A protein surface that mixes oily side chains with arginines and backbone groups poses an awkward chemical problem: a binder has to cover the greasy parts without stranding the polar ones away from water. Such a site, on the lasso peptide biosynthesis B2 protein from Nonomuraea, was the target of this nanobody. Every structure and effect reported here was computed rather than measured.

The target sequence: MTSHMALPPLEHRLTLAHRLSAVIAHLLAAALIRLPFRLLSRVLGMVGRWCRHAATPTQARIAAEAARWAGHWMPGRAACLENAVAAMLTAAVRGRRVHVCIGARTQPYAAHAWIETTSGASGEPYHPDRPYHLLLRI

The starting nanobody: EVQLVESGGGLVQAGGSLGLSCSASGLTYIPFFMGWYRQAPGKQREFVARINGEGSTNYADTVKGRFTISRDNAKNTVYLQMNSLKPEDTAVYYCSSLGSDLALYWGQGTLVTVSS

Predicted starting complex, target first:
Amino acid sequence: MTSHMALPPLEHRLTLAHRLSAVIAHLLAAALIRLPFRLLSRVLGMVGRWCRHAATPTQARIAAEAARWAGHWMPGRAACLENAVAAMLTAAVRGRRVHVCIGARTQPYAAHAWIETTSGASGEPYHPDRPYHLLLRI
Amino acid sequence: EVQLVESGGGLVQAGGSLGLSCSASGLTYIPFFMGWYRQAPGKQREFVARINGEGSTNYADTVKGRFTISRDNAKNTVYLQMNSLKPEDTAVYYCSSLGSDLALYWGQGTLVTVSS
Repeated sequence: MTSHMALPPLEHRLTLAHRLSAVIAHLLAAALIRLPFRLLSRVLGMVGRWCRHAATPTQARIAAEAARWAGHWMPGRAACLENAVAAMLTAAVRGRRVHVCIGARTQPYAAHAWIETTSGASGEPYHPDRPYHLLLRI
Repeated sequence: EVQLVESGGGLVQAGGSLGLSCSASGLTYIPFFMGWYRQAPGKQREFVARINGEGSTNYADTVKGRFTISRDNAKNTVYLQMNSLKPEDTAVYYCSSLGSDLALYWGQGTLVTVSS
């Protein structure tokens, strides 16, 4: 996979508050992704409904960045779904709604999870060469 | 170890019907999605139908109105009812599963042959 899309103008500097909340968010995300799909979907939907405001694209990128930073320290997991749920929780603790997305592609076969704003702005730093077909958005 | 086992394939005349089933074992949780793909000789494997853990379904345009996917979460089993079969539906049908590990699992495939 090669992508030469421009990186974000700068890596956002993560405050201590974002780092701490992202670590806690990852611990919760690790537990949540063990739930049956229906229960996980309902919990994330409720979290989104409690957020007073939609996240801006910058807020979503910061939340995703904090979650990936915290996830770097987590051992041997299905990192992208845990990171996506952690990013959602990191934004939600600040009252900002994002959506967890799961997608798949066929060449090569792969699945991925990420967050988006309500308007569809991705929290990912890159636009992939082979975009994922959206299967689910919570 | 995750295993997907398809059954129900066979030979059927055009216009006929056939039901496929896929039983999943070795899962530690209910899959987010289960579905069916198919591969005709010399062609790429293509999407047919998928169903998520809430029962929401999606179909390829080529099978809408003729095929119905359903699932039994208690048995981790997904079904594909194929009606009004055409020779173009001849393919090996593969069951697939996607869970929280985001790994796509595949069955061994079951051959469906639709004769004129």

Numbering runs sequentially along each chain, with no antibody scheme. Mutations always refer to the binder, and each mutant was compared with the template, the best design up to that point.

The first mutant was L104I, in CDR3, where leucine lay against the target's Y109 and A110. It made for a better predicted binder and became the template. Isoleucine kept both partners, while the binder's distant I30 picked up the target's R34 and L35. The branch nearer the backbone may suit this stretch of strand, though the local contacts don't show why.

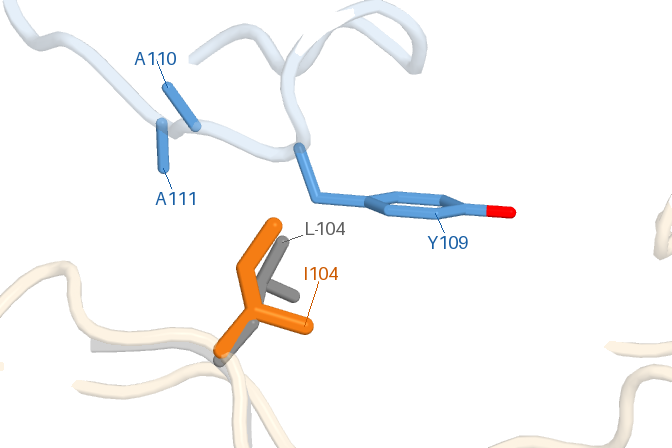
L104I beside the target's Y109, A110 and A111, with the old side chain gray, the new one orange and the target blue. Throughout, dashed lines are the polar contacts of just the one model drawn; the discussion ignores those that don't recur across predictions.

Next came G53A/E54F/L102I. In CDR2, G53 grazed the target's F37 and R38, while E54 rested on both and hydrogen-bonded to its S41. In CDR3, L102 sat among the target's C80, L81, H112 and A113. Predicted affinity was sharply reduced. No reliable bound structure emerged, so the cause could not be traced.

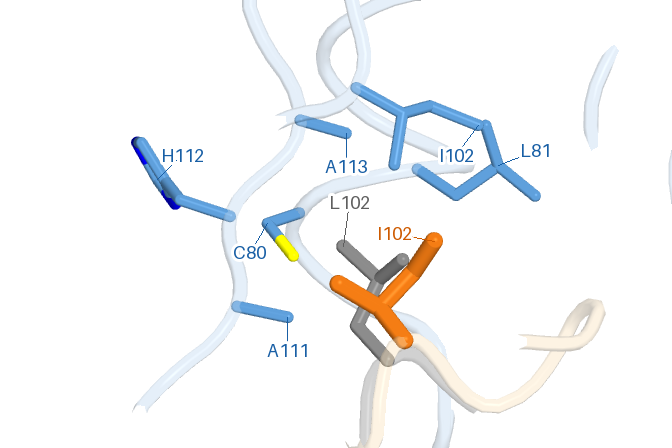
L102I among the target's C80, L81, H112 and A113.

Y29L/I30E altered CDR1, where Y29 had no consistent partner and I30 touched the target's R34, L35 and P36. Under this pair, predicted affinity went up, and both were kept. L29 took over the contact with R34, E30 had no steady partner, and the binder's S100 regained a hydrogen bond to the backbone of target I33. Leucine may suit the oily stem of the arginine, and glutamate its positive surroundings.

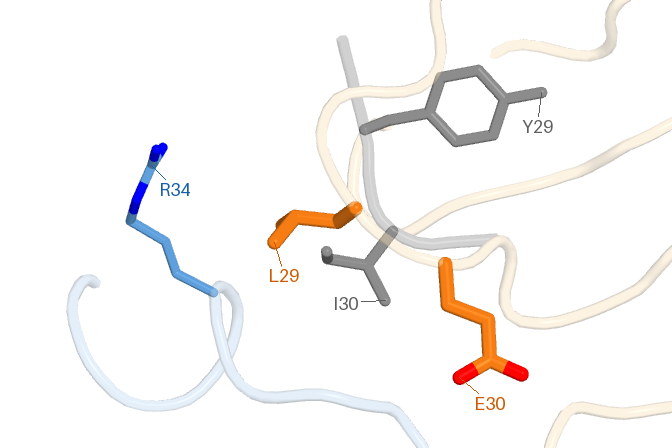
Y29L/I30E near the target's R34, with the old binder overlaid on the new pose.

F32I/D101S/L102I replaced F32, a CDR1 ring against the target's F37, L40, L81 and I102, along with D101, which brushed its A78, and the well-surrounded L102. This greatly weakened predicted binding. I32 reached only the target's F37 and I102, and S101 nothing steady. Position 102 gained neighbors, but CDR2 contacts with F37 and the S100 hydrogen bond disappeared, suggesting that the loops sat less well.

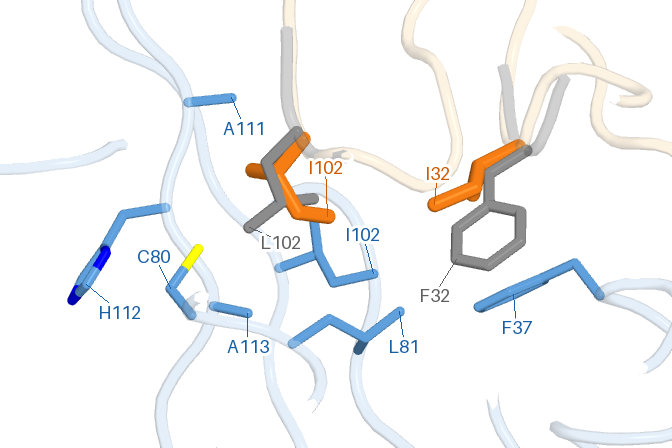
F32I and L102I with the target's F37, C80, L81 and H112.

L29I/S100G/L102I changed the leucine on the target's R34, the serine bonded to its I33 backbone, and L102 again. For this variant, computed affinity declined steeply, and no dependable pose was found. Glycine has no hydroxyl to offer. L102I was also common to three heavy losses, making it a suspect, although it was never tested alone.

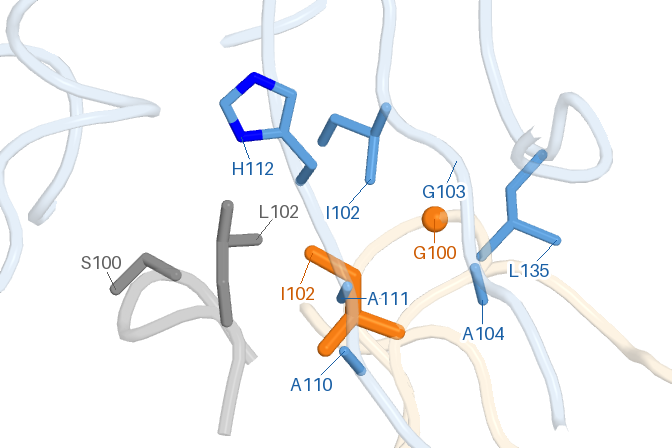
S100G and L102I placed on the template's pose, near the target's I102, A111 and H112.

F32S/L98V shrank both the F32 ring and L98, a CDR3 residue resting on the target's A111. If these mutations were made, binding would probably be severely compromised. The prediction settled on no clear complex, plausibly because too little nonpolar surface remained to cover the site.

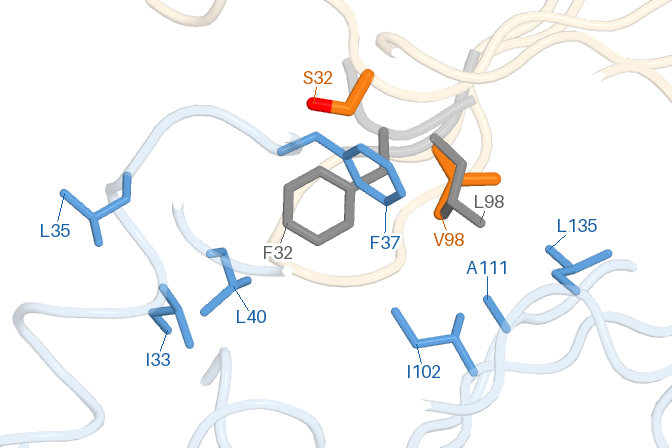
F32S/L98V placed on the template's pose, near the target's F37, I102 and A111.

F32Y/D101Y put tyrosines at the ring touching the target's F37 and L81 and at the aspartate skimming its A78. The pair made for a far worse predicted binder, without a trustworthy pose. A hydroxyl at 32 may be hard to satisfy among oily neighbors, but the added bulk at 101 could equally be responsible.

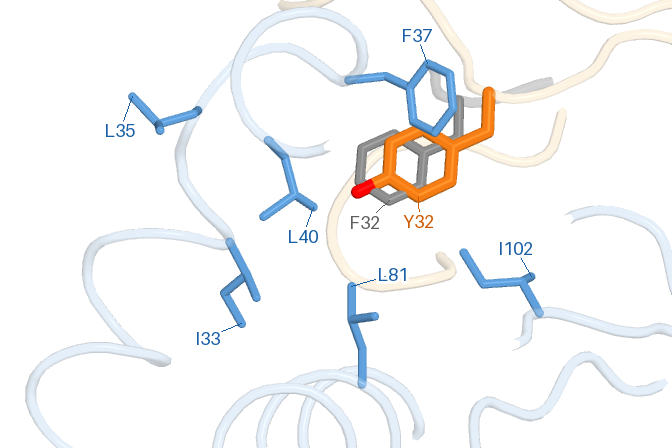
F32Y among the target's F37, L40, L81 and I102.

F32L/F33Y/L98M changed three hydrophobic contacts: F32 on the target's F37 patch, F33 on its L135, and L98 on its A111. Predicted affinity was greatly reduced, and the binding mode became uncertain. These were conservative swaps, so shape or the new hydroxyl may have mattered.

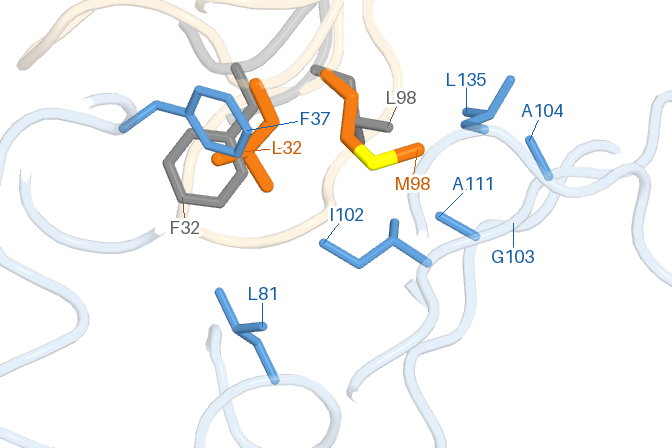
F32L and L98M near the target's F37, L81, I102 and A111.

In E54L/S100R/L102M, the outgoing E54 lay on the target's F37 and R38, S100 bonded to its I33 backbone, and L102 sat between its C80 helix and H112 strand. Predicted affinity went up, giving a new template. L54 kept both partners, R100 hydrogen-bonded to the backbone of both I33 and L35, and M102 added A111. Arginine's reach and methionine's flexibility could each have helped, as could an oilier residue beside F37.

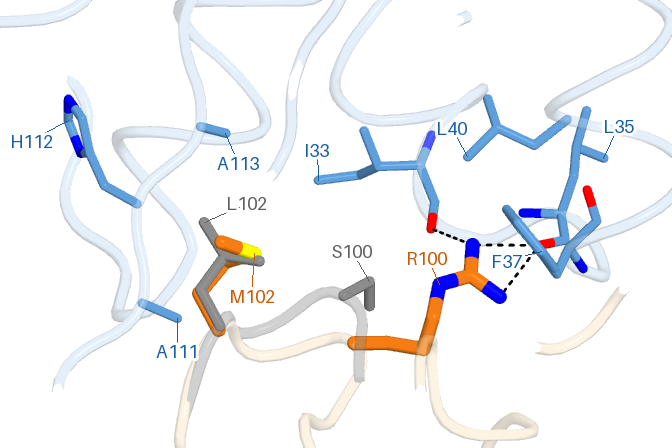
S100R and L102M with the target's I33, L35, A111, H112 and A113.

L29I/F33H/R100W replaced the leucine on the target's R34, the ring on its L135 and L136, and the newly installed arginine. It weakened predicted binding drastically, leaving no credible pose. Histidine is a more polar partner for two leucines, and tryptophan probably could not reproduce arginine's backbone bonds.

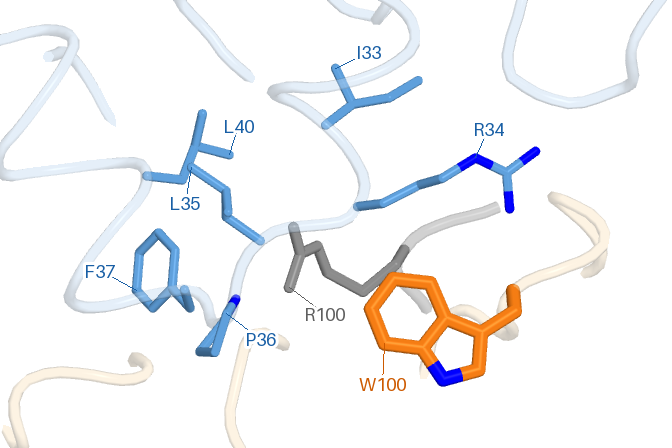
R100W placed on the template's pose, beside the target's I33, L35 and F37.

F33T/D101P/Y105D changed that same ring, the aspartate grazing the target's R77 and A78, and a CDR3 tyrosine with no regular partner. Computed affinity declined steeply, and no convincing complex formed. Threonine would cover less of the target's leucines, and proline may have distorted CDR3.

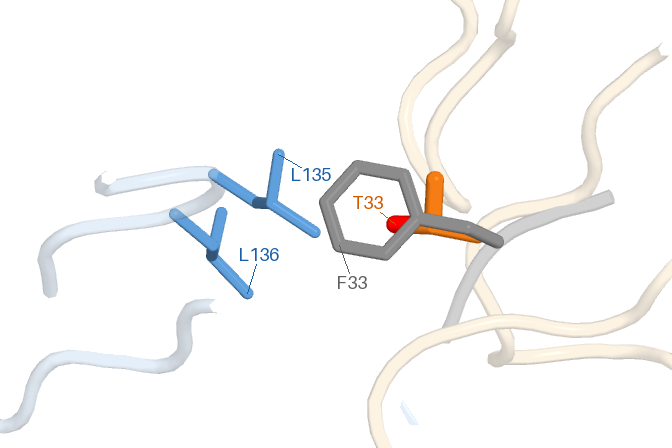
F33T placed on the template's pose, facing the target's L135 and L136.

F32I/L98I/G99L involved F32, now on the target's F37, L81 and I102; L98, on its A111; and G99, which had no steady contact. With these mutations, binding would probably be improved, and all three joined the template. I32 gave up L81, I98 kept A111, and L99 found no partner. Elsewhere, the binder's F33 reached target I102, L54 reached S41, and framework R45 made a backbone hydrogen bond with Y109. The gain may reflect a resettled interface. F32I had earlier been part of a heavy loss, so its company evidently mattered.

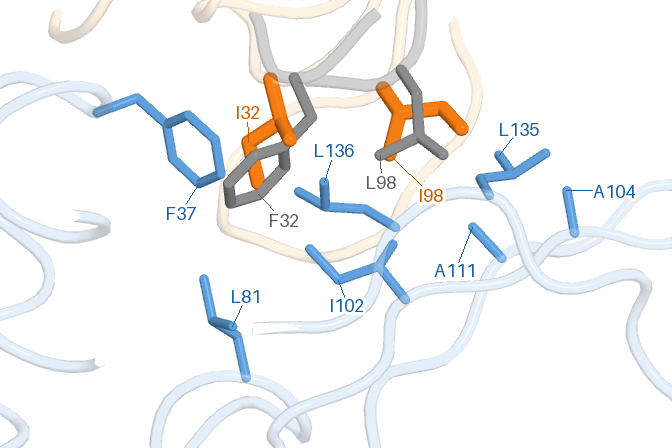
F32I and L98I near the target's F37, I102 and A111.

E30R/G53R put arginines at E30, which by now touched the target's P36 and hydrogen-bonded to its F37 backbone, and at G53, just short of F37 and R38. This made for a much worse predicted binder. R53 reached F37, but R30 held nothing steadily and the binder's L29 lost R34. Extra positive charge probably sat poorly near the target's R34 and R38.

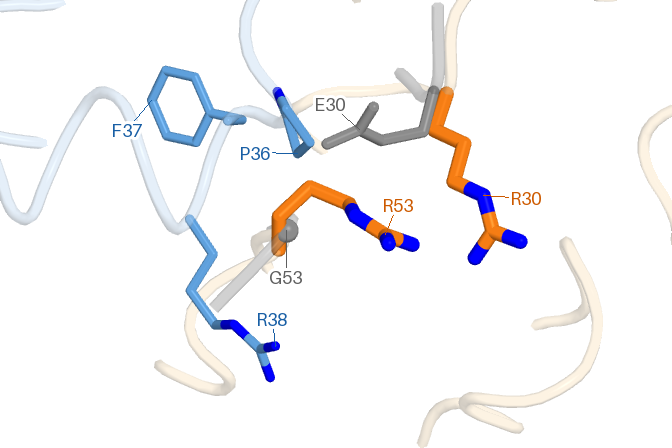
E30R/G53R near the target's P36, F37 and R38.

L29F/N52R/L54Q altered L29 on the target's R34, N52 at the edge of its L136, and L54 on its F37, R38 and S41. Predicted affinity was reduced. F29 retained R34 and R52 packed against L136, but Q54 made no lasting contact. Losing leucine's nonpolar cover is a plausible cause.

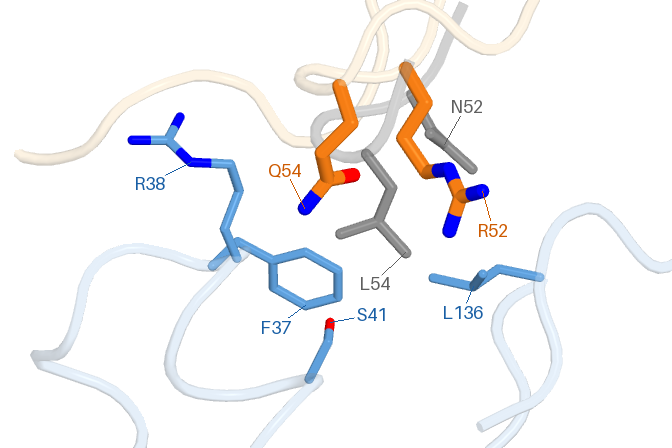
N52R and L54Q near the target's F37, R38, S41 and L136.

R100Q/D101T/I104M changed three CDR3 residues: R100, bonded to the target's backbone and touching its L81; D101, barely reaching its A79; and I104, on its Y109, A110 and A111. Predicted affinity held roughly steady, and the template stayed. Q100 bonded to the backbone of I33, L35 and F37, T101 had no steady partner, and M104 lost A111. Hydrogen bonding at 100 may therefore matter more than charge.

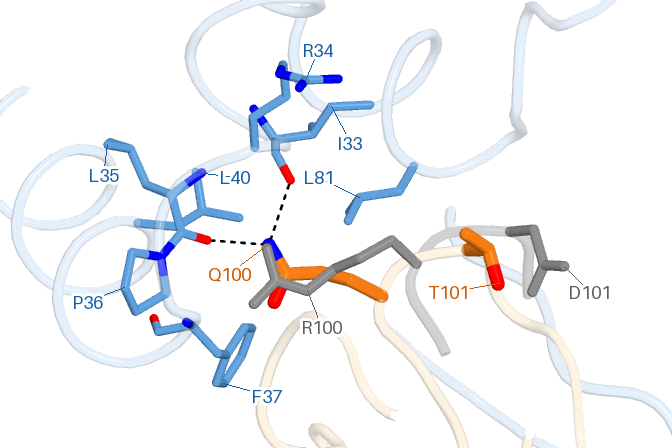
R100Q and D101T near the target's I33, L35, F37 and L81.

R50S/I104Q replaced a CDR2 arginine lying on the target's L135 and the isoleucine along its Y109 to A111 stretch. It weakened predicted binding greatly. Both new residues only skimmed the target, and the binder's F33 lost target I102. Serine was probably too short, and glutamine too polar, to preserve the packing.

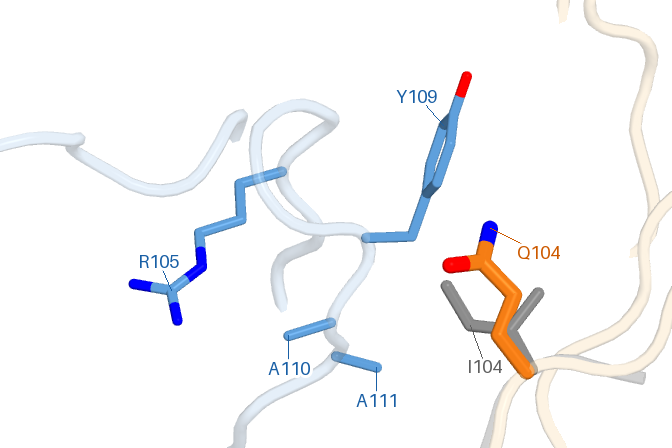
I104Q beside the target's R105, Y109, A110 and A111.

L29V/L54I/I98V reshaped the side chains on the target's R34, its F37 helix and its A111, respectively. Computed affinity declined sharply. Both valines kept their partners, while I54 stayed on F37, traded S41 for L136 and made a backbone hydrogen bond with R38. The contacts do not explain so large a drop.

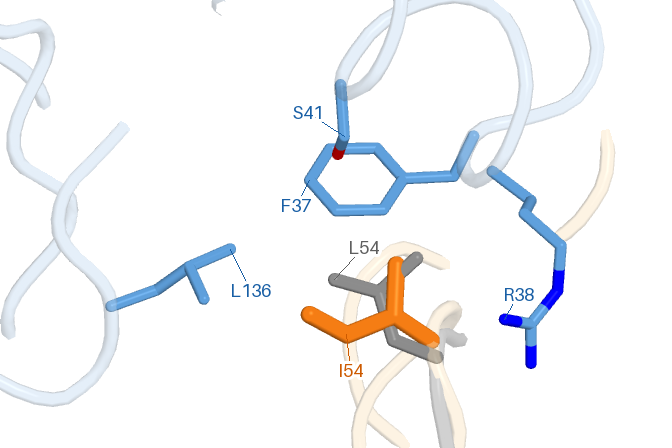
L54I among the target's F37, R38, S41 and L136.

G53E, on its own, added an acid where glycine hardly touched the target's F37 and R38. If it were made, binding would probably be compromised. E53 leaned on F37 with no salt bridge to R38, and the binder's L54 lost S41. Alanine and arginine here had also appeared in losing mutants, so this spot may have little room for a side chain.

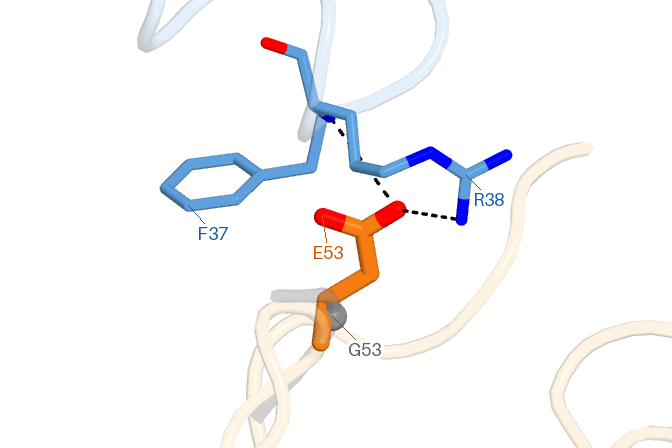
G53E next to the target's F37 and R38.

The best design overall carried Y29L/I30E/F32I/E54L/L98I/G99L/S100R/L102M/L104I. It was predicted to bind far better than the starting nanobody, with a confidently modelled interface.

Its sequence: EVQLVESGGGLVQAGGSLGLSCSASGLTLEPIFMGWYRQAPGKQREFVARINGLGSTNYADTVKGRFTISRDNAKNTVYLQMNSLKPEDTAVYYCSSILRDMAIYWGQGTLVTVSS

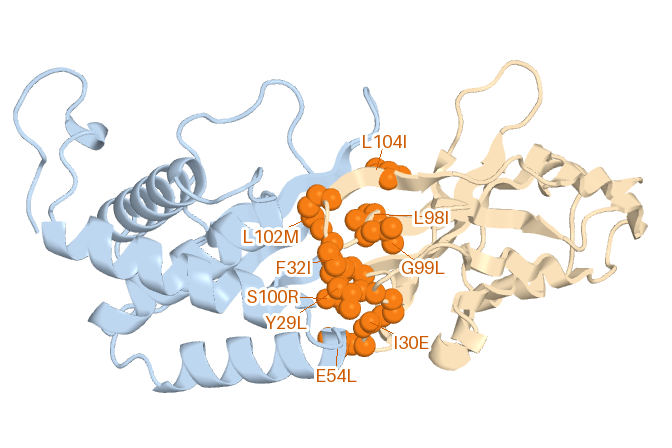
The final complex, with the target pale blue, the binder pale orange and the mutated side chains as orange spheres.

For this target, the predictions favor a broad hydrophobic face with a few hydrogen bonds to the backbone. On the binder, that means isoleucine or phenylalanine at 32 and leucine at 54 around the target's F37, phenylalanine at 33 and the long arginine at 50 over its L135, and leucine at 29 on its R34. In CDR3, they favor isoleucine or leucine at 98, methionine or leucine at 102 between the target's C80 and H112, and a nonpolar residue at 104, preferably isoleucine, along its Y109 to A111. Position 100 appears to want a long hydrogen-bond donor, arginine or glutamine, for the backbone of the target's I33 and L35, while glutamate at 30 can bond to the backbone of its F37.

The predictions argue against replacing glycine 53, adding positive charge near the target's R34 and R38, and making the packing positions polar. Even L102I, L29I and valine at 98 appeared only in heavily losing mutants. Since most mutations were tested in groups, these preferences are firmer for the combinations than for any single residue.